Researcher: The target is a DUF5675 domain-containing protein from Prevotellaceae, possibly just one domain of it, and the binder is a 63-residue minibinder.

Target: MELILERIAKRKTYTIGHLYIAKEPDGNNPGLGQPLTKGLQICDTLEPTWRDYANGAYKVKGRSAIPEGRYAVVISFSPKFKQWLPILLGVPKFEGIRIHAGNTSEDTEGCILVGRNLIVGQVVDSRIWVHRLKQKIVEAKGRGEAVWITIR

Starting binder: MADDDDEDVDLLFEVADSISSENPDKDVVFDRLDELIEIFKKNPNGRFMLVLAQEMKEHLERQ

Predicted structure:
């Protein structure tokens, strides 16, 4: 299963995106991010401030969105949240990047929040959308599929 | 058009939330995990859920 996080609004303290399932479910193409065709939009995303790392921007600890790229996704236990949550693997210069519940950029230090962007700079119904995303990930992995997220 | 696999996944994460509660009833949680493990063994798409349920059981044993 290929997920696409399309970042659509880059603001001073937050980044809003759209999360899609890609139409071309090929997790076996590990090259530099090939353009994927967006399929069904699952929900919206909220991250901290976007940084232009490719043009010399620096990570600001606890206040930076992760680099663009294609990351493997698995489910593991989070001691911080006491929950089994999605985690992105191999994120450069970041540790423990998960998809979890939250409403504002103050609820994340680099993790991806999911929900519906019905309020400026916020997502709502975040717990519901984390649950639905976890179901899709578990079902895909149950079919023997790898799960990848492309952030762009 | 409800998906029965969705209900099993829902139950698994409901049990996981019980593990994280303040005072989990370990005997009840172990029994629920064992039931889910048997269900997932019989599901051809249940391999990942089986592994995840076993990890939850091991986590509970270490508490």
């Amino acid at each position: 299963m290929e997920l696409i996080l399309e970042r659509i609004a880059k603001r001073k303290t937050y980044t809003i995106g759209h999360l899609y399932i890609a139409k071309e479910p090929d997790g076996n193409n590990p090259g530099l991010g090939q353009p994927l065709t967006k399929g069904l939009q699952i929900c919206d995303t909220l991250e901290p401030t976007w940084r232009d790392y490719a043009n010399g921007a620096y990570k600001v600890k606890g206040r930076s969105a992760i680099p663009e790229g294609r990351y493997a996704v698995v489910i593991s236990f989070s001691p911080k949240f006491k929950q089994w949550l999605p985690i992105l693997l191999g994120v450069p210069k970041f540790e423990g990047i998960r998809i979890h519940a939250g409403n504002t950029s103050e609820d994340t230090e680099g993790c991806i929040l999911v929900g519906r962007n019905l309020i400026v700079g916020q997502v709502v119904d975040s717990r519901i959308w984390v649950h639905r995303l976890k179901q899709k990930i578990v079902e895909a992995k149950g079919r023997g599929e790898a799960v990848w997220i492309t952030i762009r | 058009m409800a998906d029965d696999d969705d209900e099993d996944v829902d139950l698994l994460f409901e049990v996981a939330d019980s593990i994280s509660s303040e005072n989990p009833d370990k005997d009840v949680v172990f029994d629920r995990l064992d039931e889910l493990i048997e269900i997932f063994k019989k599901n051809p798409n249940g391999r990942f859920m089986l592994v995840l349920a076993q990890e939850m059981k091991e986590h509970l044993e270490r508490q």

How does it sit?

Modeller: The prediction finds no reliable placement for it. Every structure here, and every gain, loss or tie, is a computational estimate rather than a measurement. Each step mutates the incumbent, the best binder so far.

Researcher: Step one is glutamate 55 to leucine, in the binder's third helix, with no contacts to go on.

Modeller: It ranks worse than the starting design. The binder remains unplaced, so contacts cannot explain the cost of trading this charge for a hydrocarbon.

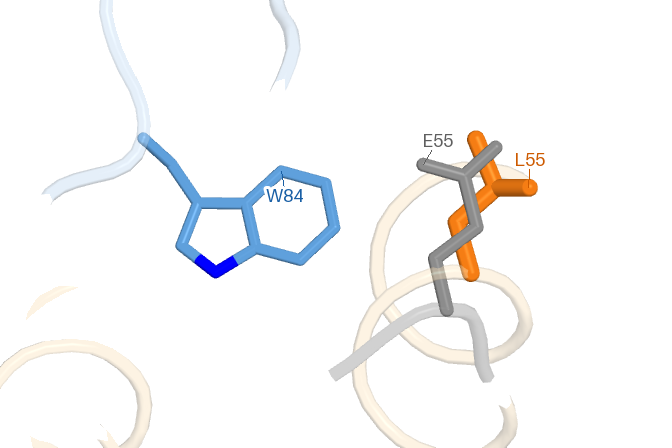
Glutamate 55 to leucine near target Trp84, with the old side chain gray, the new one orange and the target blue. In every panel, a dashed line is a polar contact in that particular model; the text follows the consensus of the predictions, so the two can differ.

Researcher: What about isoleucine 19 to tyrosine, in the first helix? Its partners are unknown too.

Modeller: The predicted effect is about neutral. The aromatic ring brings no settled pose, and the starting design stays.

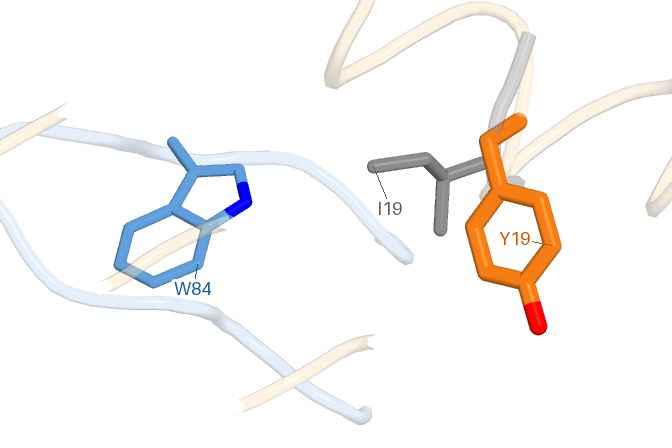
Isoleucine 19 to tyrosine, with target Trp84.

Researcher: Next come glutamate 55 to tyrosine and methionine 56 to phenylalanine, third-helix neighbours without established contacts.

Modeller: The pair underperforms in silico and is dropped. Two rings add surface that could be buried, but the placement stays uncertain.

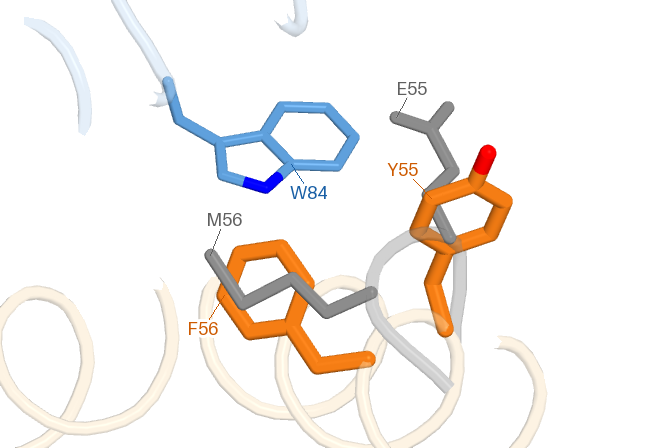
Glutamate 55 to tyrosine and methionine 56 to phenylalanine, with target Trp84.

Researcher: And leucine 52 to valine with glutamate 55 to lysine, on that same unplaced helix?

Modeller: That comes out behind in the prediction, again without a dependable pose. Either the shorter side chain or the reversed charge could be responsible. All three replacements for Glu55 have been in losing designs, which hints that it is worth keeping.

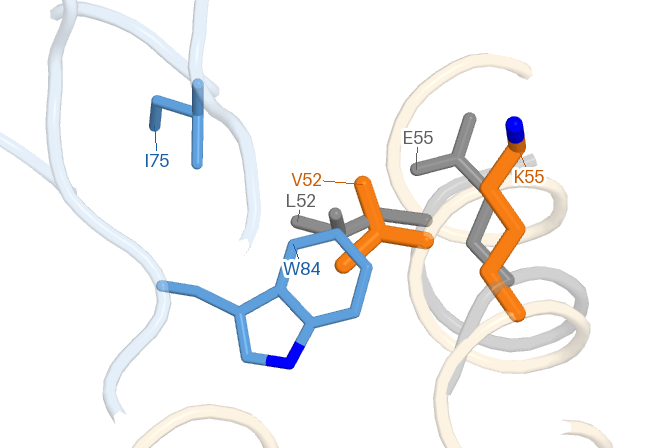
Leucine 52 to valine and glutamate 55 to lysine, with target Ile75 and Trp84.

Researcher: Step five pairs aspartate 5 to leucine, in the first helix, with histidine 59 to tyrosine, in the third. Neither has a known partner.

Modeller: It ranks better and becomes the incumbent. The binder now has a defined pose, with Tyr59 against the target's Phe77 and Trp84, while Leu5 makes no lasting contact. A larger ring meeting an aromatic patch is a plausible anchor, though removing an acid from the very acidic N-terminus may also help.

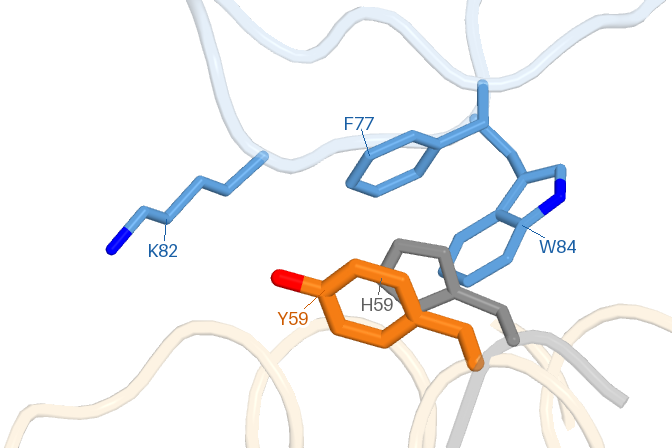
Histidine 59 to tyrosine, with target Phe77, Lys82 and Trp84.

Researcher: Now phenylalanine 48 to leucine and tyrosine 59 to phenylalanine. Tyr59 has those aromatic partners, and Phe48, also in the third helix, rests on target Ile75, Val138 and Lys141.

Modeller: The predicted effect is strongly negative, so both are discarded. The pose becomes uncertain again. Leucine may be too small to span Phe48's site, or the tyrosine hydroxyl may matter; this step cannot separate the two.

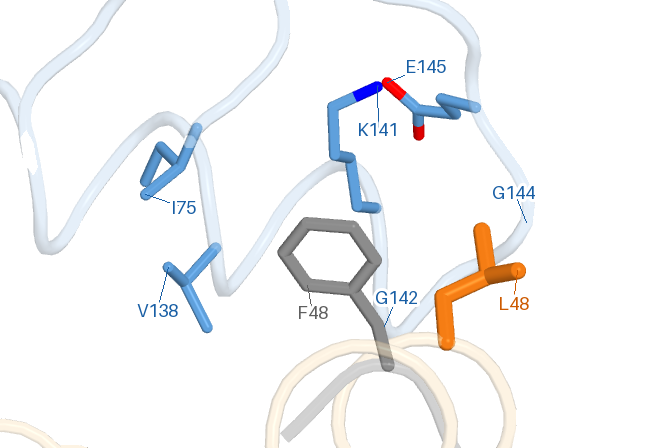
Phenylalanine 48 to leucine, with target residues including Ile75, Val138 and Lys141.

Researcher: Isoleucine 19 to tyrosine returns, on the new incumbent, where Ile19 has no steady contact with the target.

Modeller: This time it ranks worse, and the binder loses its clear placement. Interface contacts don't explain that. Perhaps tyrosine disturbs the binder's own packing, which would matter little earlier, with no pose to lose. Ile19 stays.

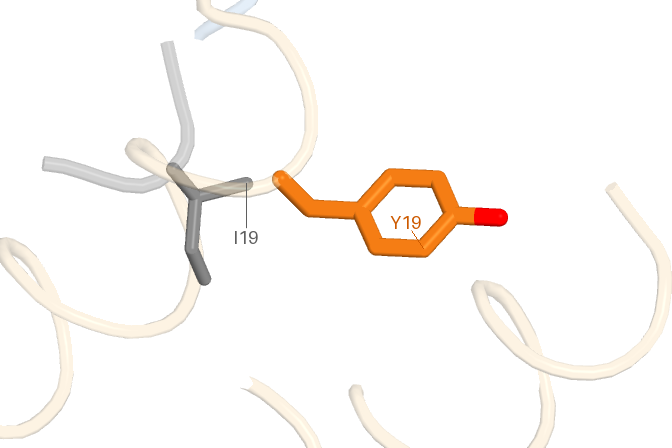
Isoleucine 19 to tyrosine, with no target residue near enough to draw.

Researcher: Step eight is leucine 12 to phenylalanine and phenylalanine 13 to methionine, in the first helix. Leu12 has no regular partner, and Phe13 lies on target Lys134 and Val138.

Modeller: Together they outperform the incumbent in silico and are carried forward. Phe12 now covers Val138, while Met13 lies along the target's His131, Lys134 and Gln135. Binder Leu5 gains target Gly142 and Arg143, and binder Val9 exchanges Gln135 for Glu139. Hydrogen bonds from binder Asp6 to Gln135, involving the backbone, and from binder Asp10 to His131 disappear. The helix seems to reseat, with a ring on the hydrophobic valine and flexible methionine fitting among longer polar side chains.

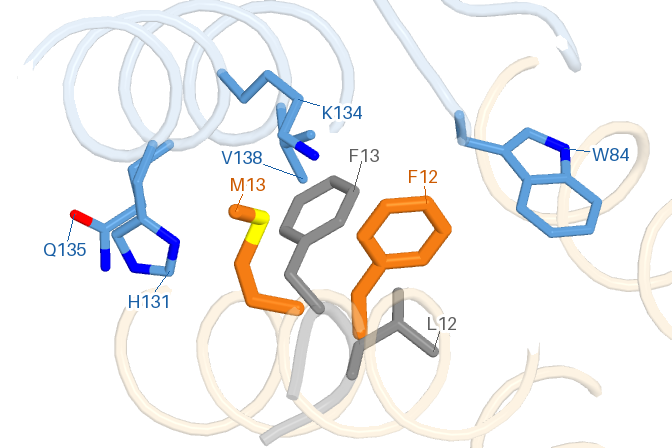
Phenylalanine 13 to methionine and leucine 12 to phenylalanine, with target residues including His131, Lys134, Gln135 and Val138.

Researcher: Then valine 9 to leucine with methionine 56 to valine? Val9 touches target Val138 and Glu139, and Met56 leans on target Trp84.

Modeller: That comes out far behind in the prediction and is set aside. No trustworthy pose remains. Valine has less reach than methionine and suits a helix less well, so it may give up the tryptophan, but Leu9 could share the blame.

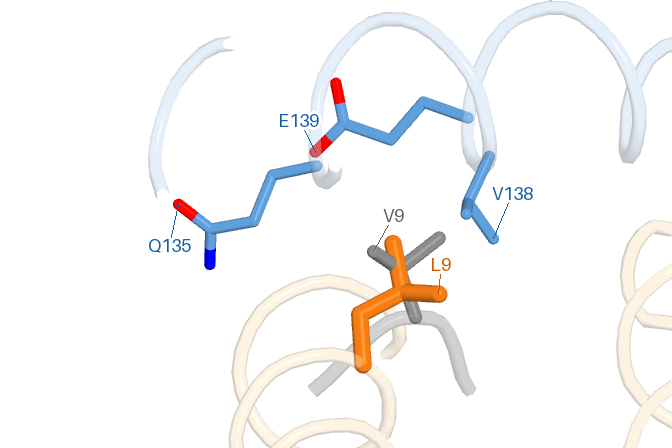
Valine 9 to leucine, with target Gln135, Val138 and Glu139.

Researcher: Step ten is aspartate 6 to lysine. Asp6, in the first helix, sits close to the target's Glu139, another negative charge.

Modeller: The predicted effect is positive, and Lys6 joins the incumbent. It forms no persistent contact, so the likely benefit is relief of repulsion rather than a new salt bridge. Being the only mutation in this step, it can take the credit.

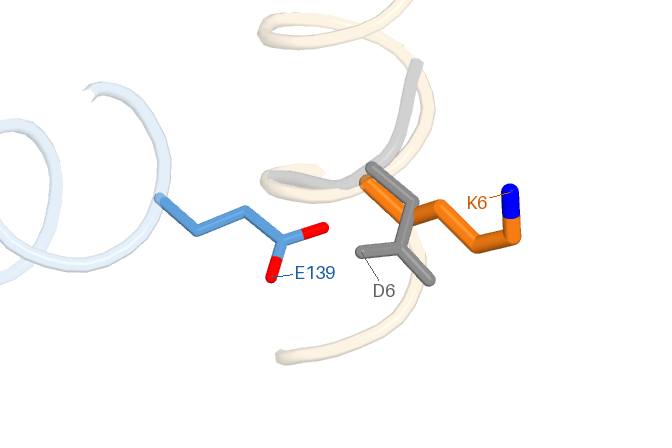
Aspartate 6 to lysine, with target Glu139.

Researcher: What of alanine 16 to serine, in the first helix, with arginine 32 to glutamine, in the second? Neither consistently touches the target.

Modeller: The design ranks better and takes over as incumbent. Ser16 hydrogen-bonds to target Lys134, and binder Asp17 gains a hydrogen bond to target His131. Gln32 still has no steady partner. A small hydroxyl plausibly suits this polar stretch, adding a bond with little bulk, although serine is never tested alone.

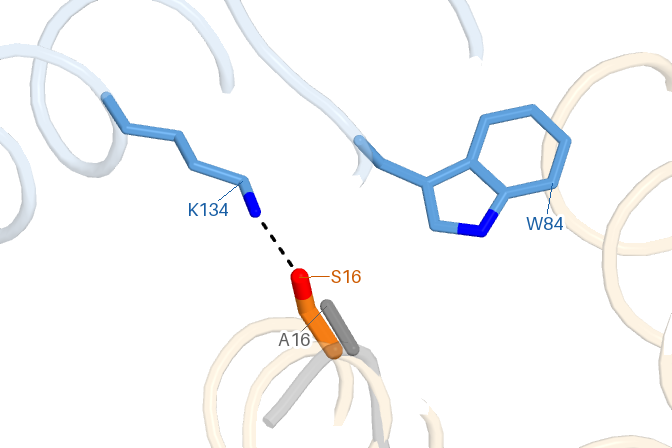
Alanine 16 to serine, with target Trp84 and Lys134.

Researcher: Step twelve is valine 9 to tyrosine and phenylalanine 48 to glutamine. Val9 still meets target Val138 and Glu139, and Phe48 now contacts target Val74 and Lys141.

Modeller: It underperforms in silico, leaving the incumbent in place. Tyr9 keeps both partners and adds target Gly142, but binder Leu5 loses Gly142 and Arg143. Gln48 stays against Lys141 and hydrogen-bonds to it and to the target's Glu145 backbone, while letting go of Val74. Tyrosine may crowd out Leu5, and exposed hydrogen bonds may be poor compensation for a ring's hydrophobic packing.

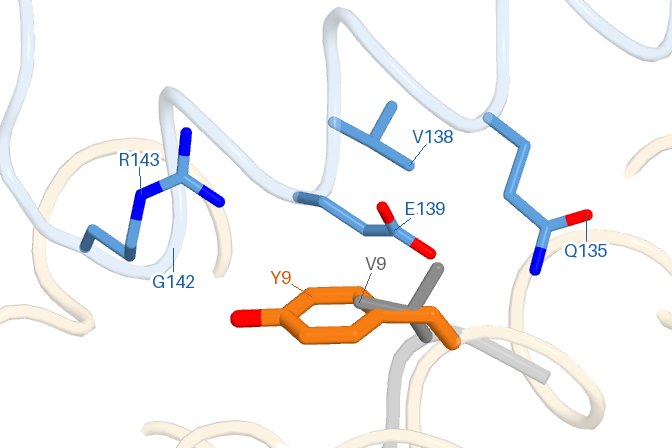
Valine 9 to tyrosine, with target residues including Val138, Glu139, Gly142 and Arg143.

Researcher: Next, aspartate 17 to arginine and leucine 52 to lysine. Asp17 has its bond to target His131, and Leu52 nestles against target Ile75 and Trp84.

Modeller: This ranks far worse and is not kept. Arg17 only grazes His131. Lys52 hydrogen-bonds to the Ile75 backbone but loses leucine's packing. Putting a charge on a hydrophobic patch is probably costly, and losing the histidine bond may add to it.

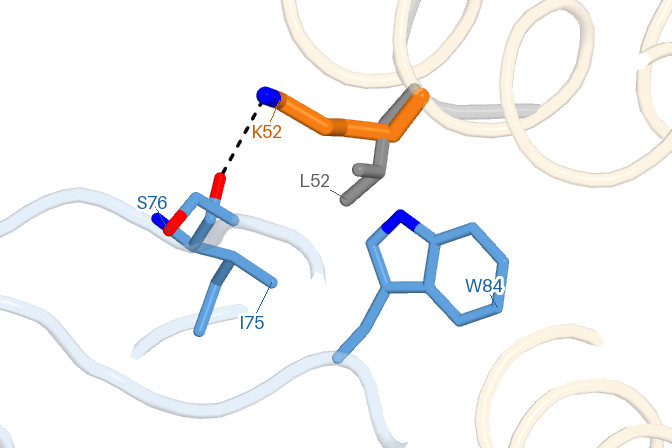
Leucine 52 to lysine, with target Ile75, Ser76 and Trp84.

Researcher: How about phenylalanine 12 to methionine with tyrosine 59 to aspartate? Phe12 covers target Val138, and Tyr59 now rests on target Phe77 alone.

Modeller: The predicted effect is negative, and large, so both rings stay. Met12 still touches Val138, and Asp59 touches both Phe77 and Trp84. Binder Phe48 trades target Val74 for Gly144, and binder Met49 gains Gly142. In the binder's loop, Asn43 loses its hydrogen bond to the Gly142 backbone and Asn45 loses target Arg143. Contact alone need not be favourable: a carboxylate against aromatic rings likely sheds water for little return. The lost ring at 12 may also count.

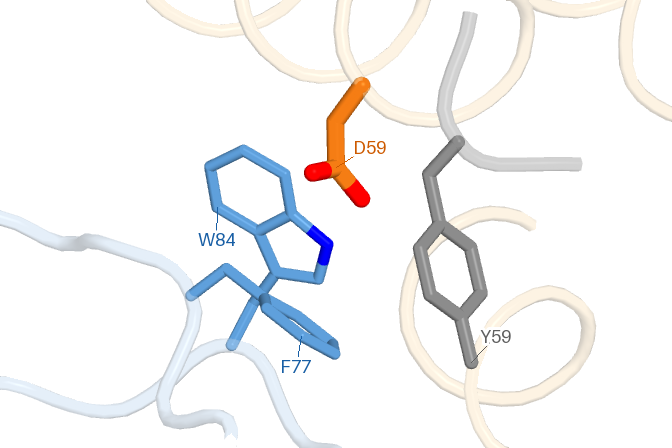
Tyrosine 59 to aspartate, with target Phe77 and Trp84.

Researcher: Step fifteen is asparagine 45 to isoleucine and leucine 52 to isoleucine. Asn45 lies against target Arg143 and Gly144, and Leu52 against Ile75 and Trp84.

Modeller: It comes out well behind in the prediction, and the incumbent stands. Both isoleucines keep the same partners, but binder Asn43 again loses its bond to the Gly142 backbone. That small change leaves much unexplained. Isoleucine branches close to the backbone, so it may strain the loop or fit the helix less well than leucine.

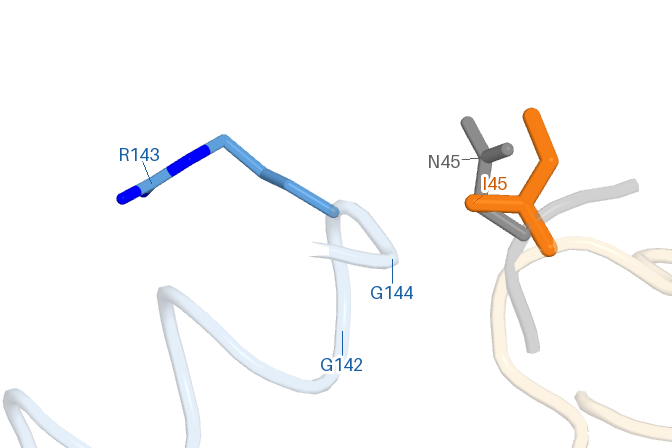
Asparagine 45 to isoleucine, with target Gly142, Arg143 and Gly144.

Researcher: And serine 20 to leucine with glutamate 55 to alanine? Ser20, in the first helix, hydrogen-bonds to the target's Lys82 backbone and touches Gln83. Glu55 lies against target Trp84.

Modeller: The pair underperforms badly in silico, with no reliable pose. Leucine's side chain cannot make serine's hydrogen bond, and alanine offers tryptophan little surface. Either could matter, though position 55 has now resisted small, aliphatic, aromatic and basic replacements, mostly in pairs.

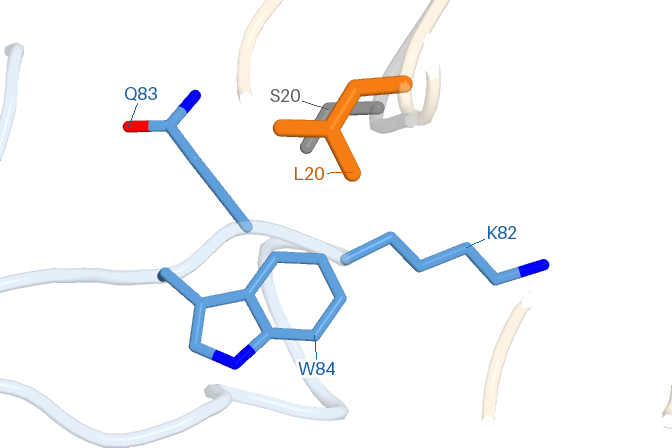
Serine 20 to leucine, with target Lys82, Gln83 and Trp84.

Researcher: Which design is best overall?

Modeller: The incumbent from step eleven, carrying Leu5, Lys6, Phe12, Met13, Ser16, Gln32 and Tyr59. It ranks far better than the start and has a confidently predicted interface, though whether it really binds is unknown.

Final binder: MADDLKEDVDLFMEVSDSISSENPDKDVVFDQLDELIEIFKKNPNGRFMLVLAQEMKEYLERQ

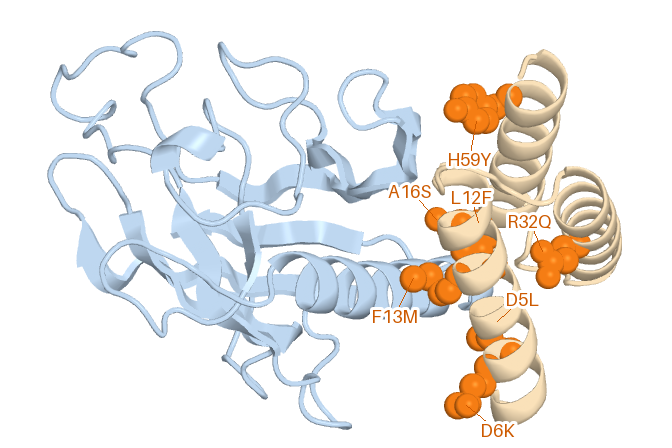
The final complex, with the target pale blue, the binder pale orange and side chains that differ from the start as orange spheres.

Researcher: So what does this target want from a binder?

Modeller: The predictions favor covering two neighbouring surfaces. On the target's strands, the third helix supplies mostly hydrophobic side chains: Leu52 on Ile75 and Trp84, long Met56 and Glu55 on Trp84, and aromatic Tyr59 on Phe77. Binder Phe48 bridges from Val74 to Lys141 in the target's helix.

Along that helix, they favor surrounding Val138 with the binder's compact Val9, aromatic Phe12 and flexible Met49, with Leu5 and Met13 packing toward either end. Short polar side chains supply the hydrogen bonds: binder Asp10 to Gln135, Ser16 to Lys134, Asp17 to His131, and Ser20 and Asn43 to the backbones of Lys82 and Gly142.

They disfavor an acid at binder position 6, near target Glu139, tyrosine at 19 and leucine at 55. On the weaker evidence of paired mutations, they also argue against charges at 52 or 59, losing the ring at 48, extra bulk at 9 or 20, and side chains branched near the backbone at 45, 52 or 56.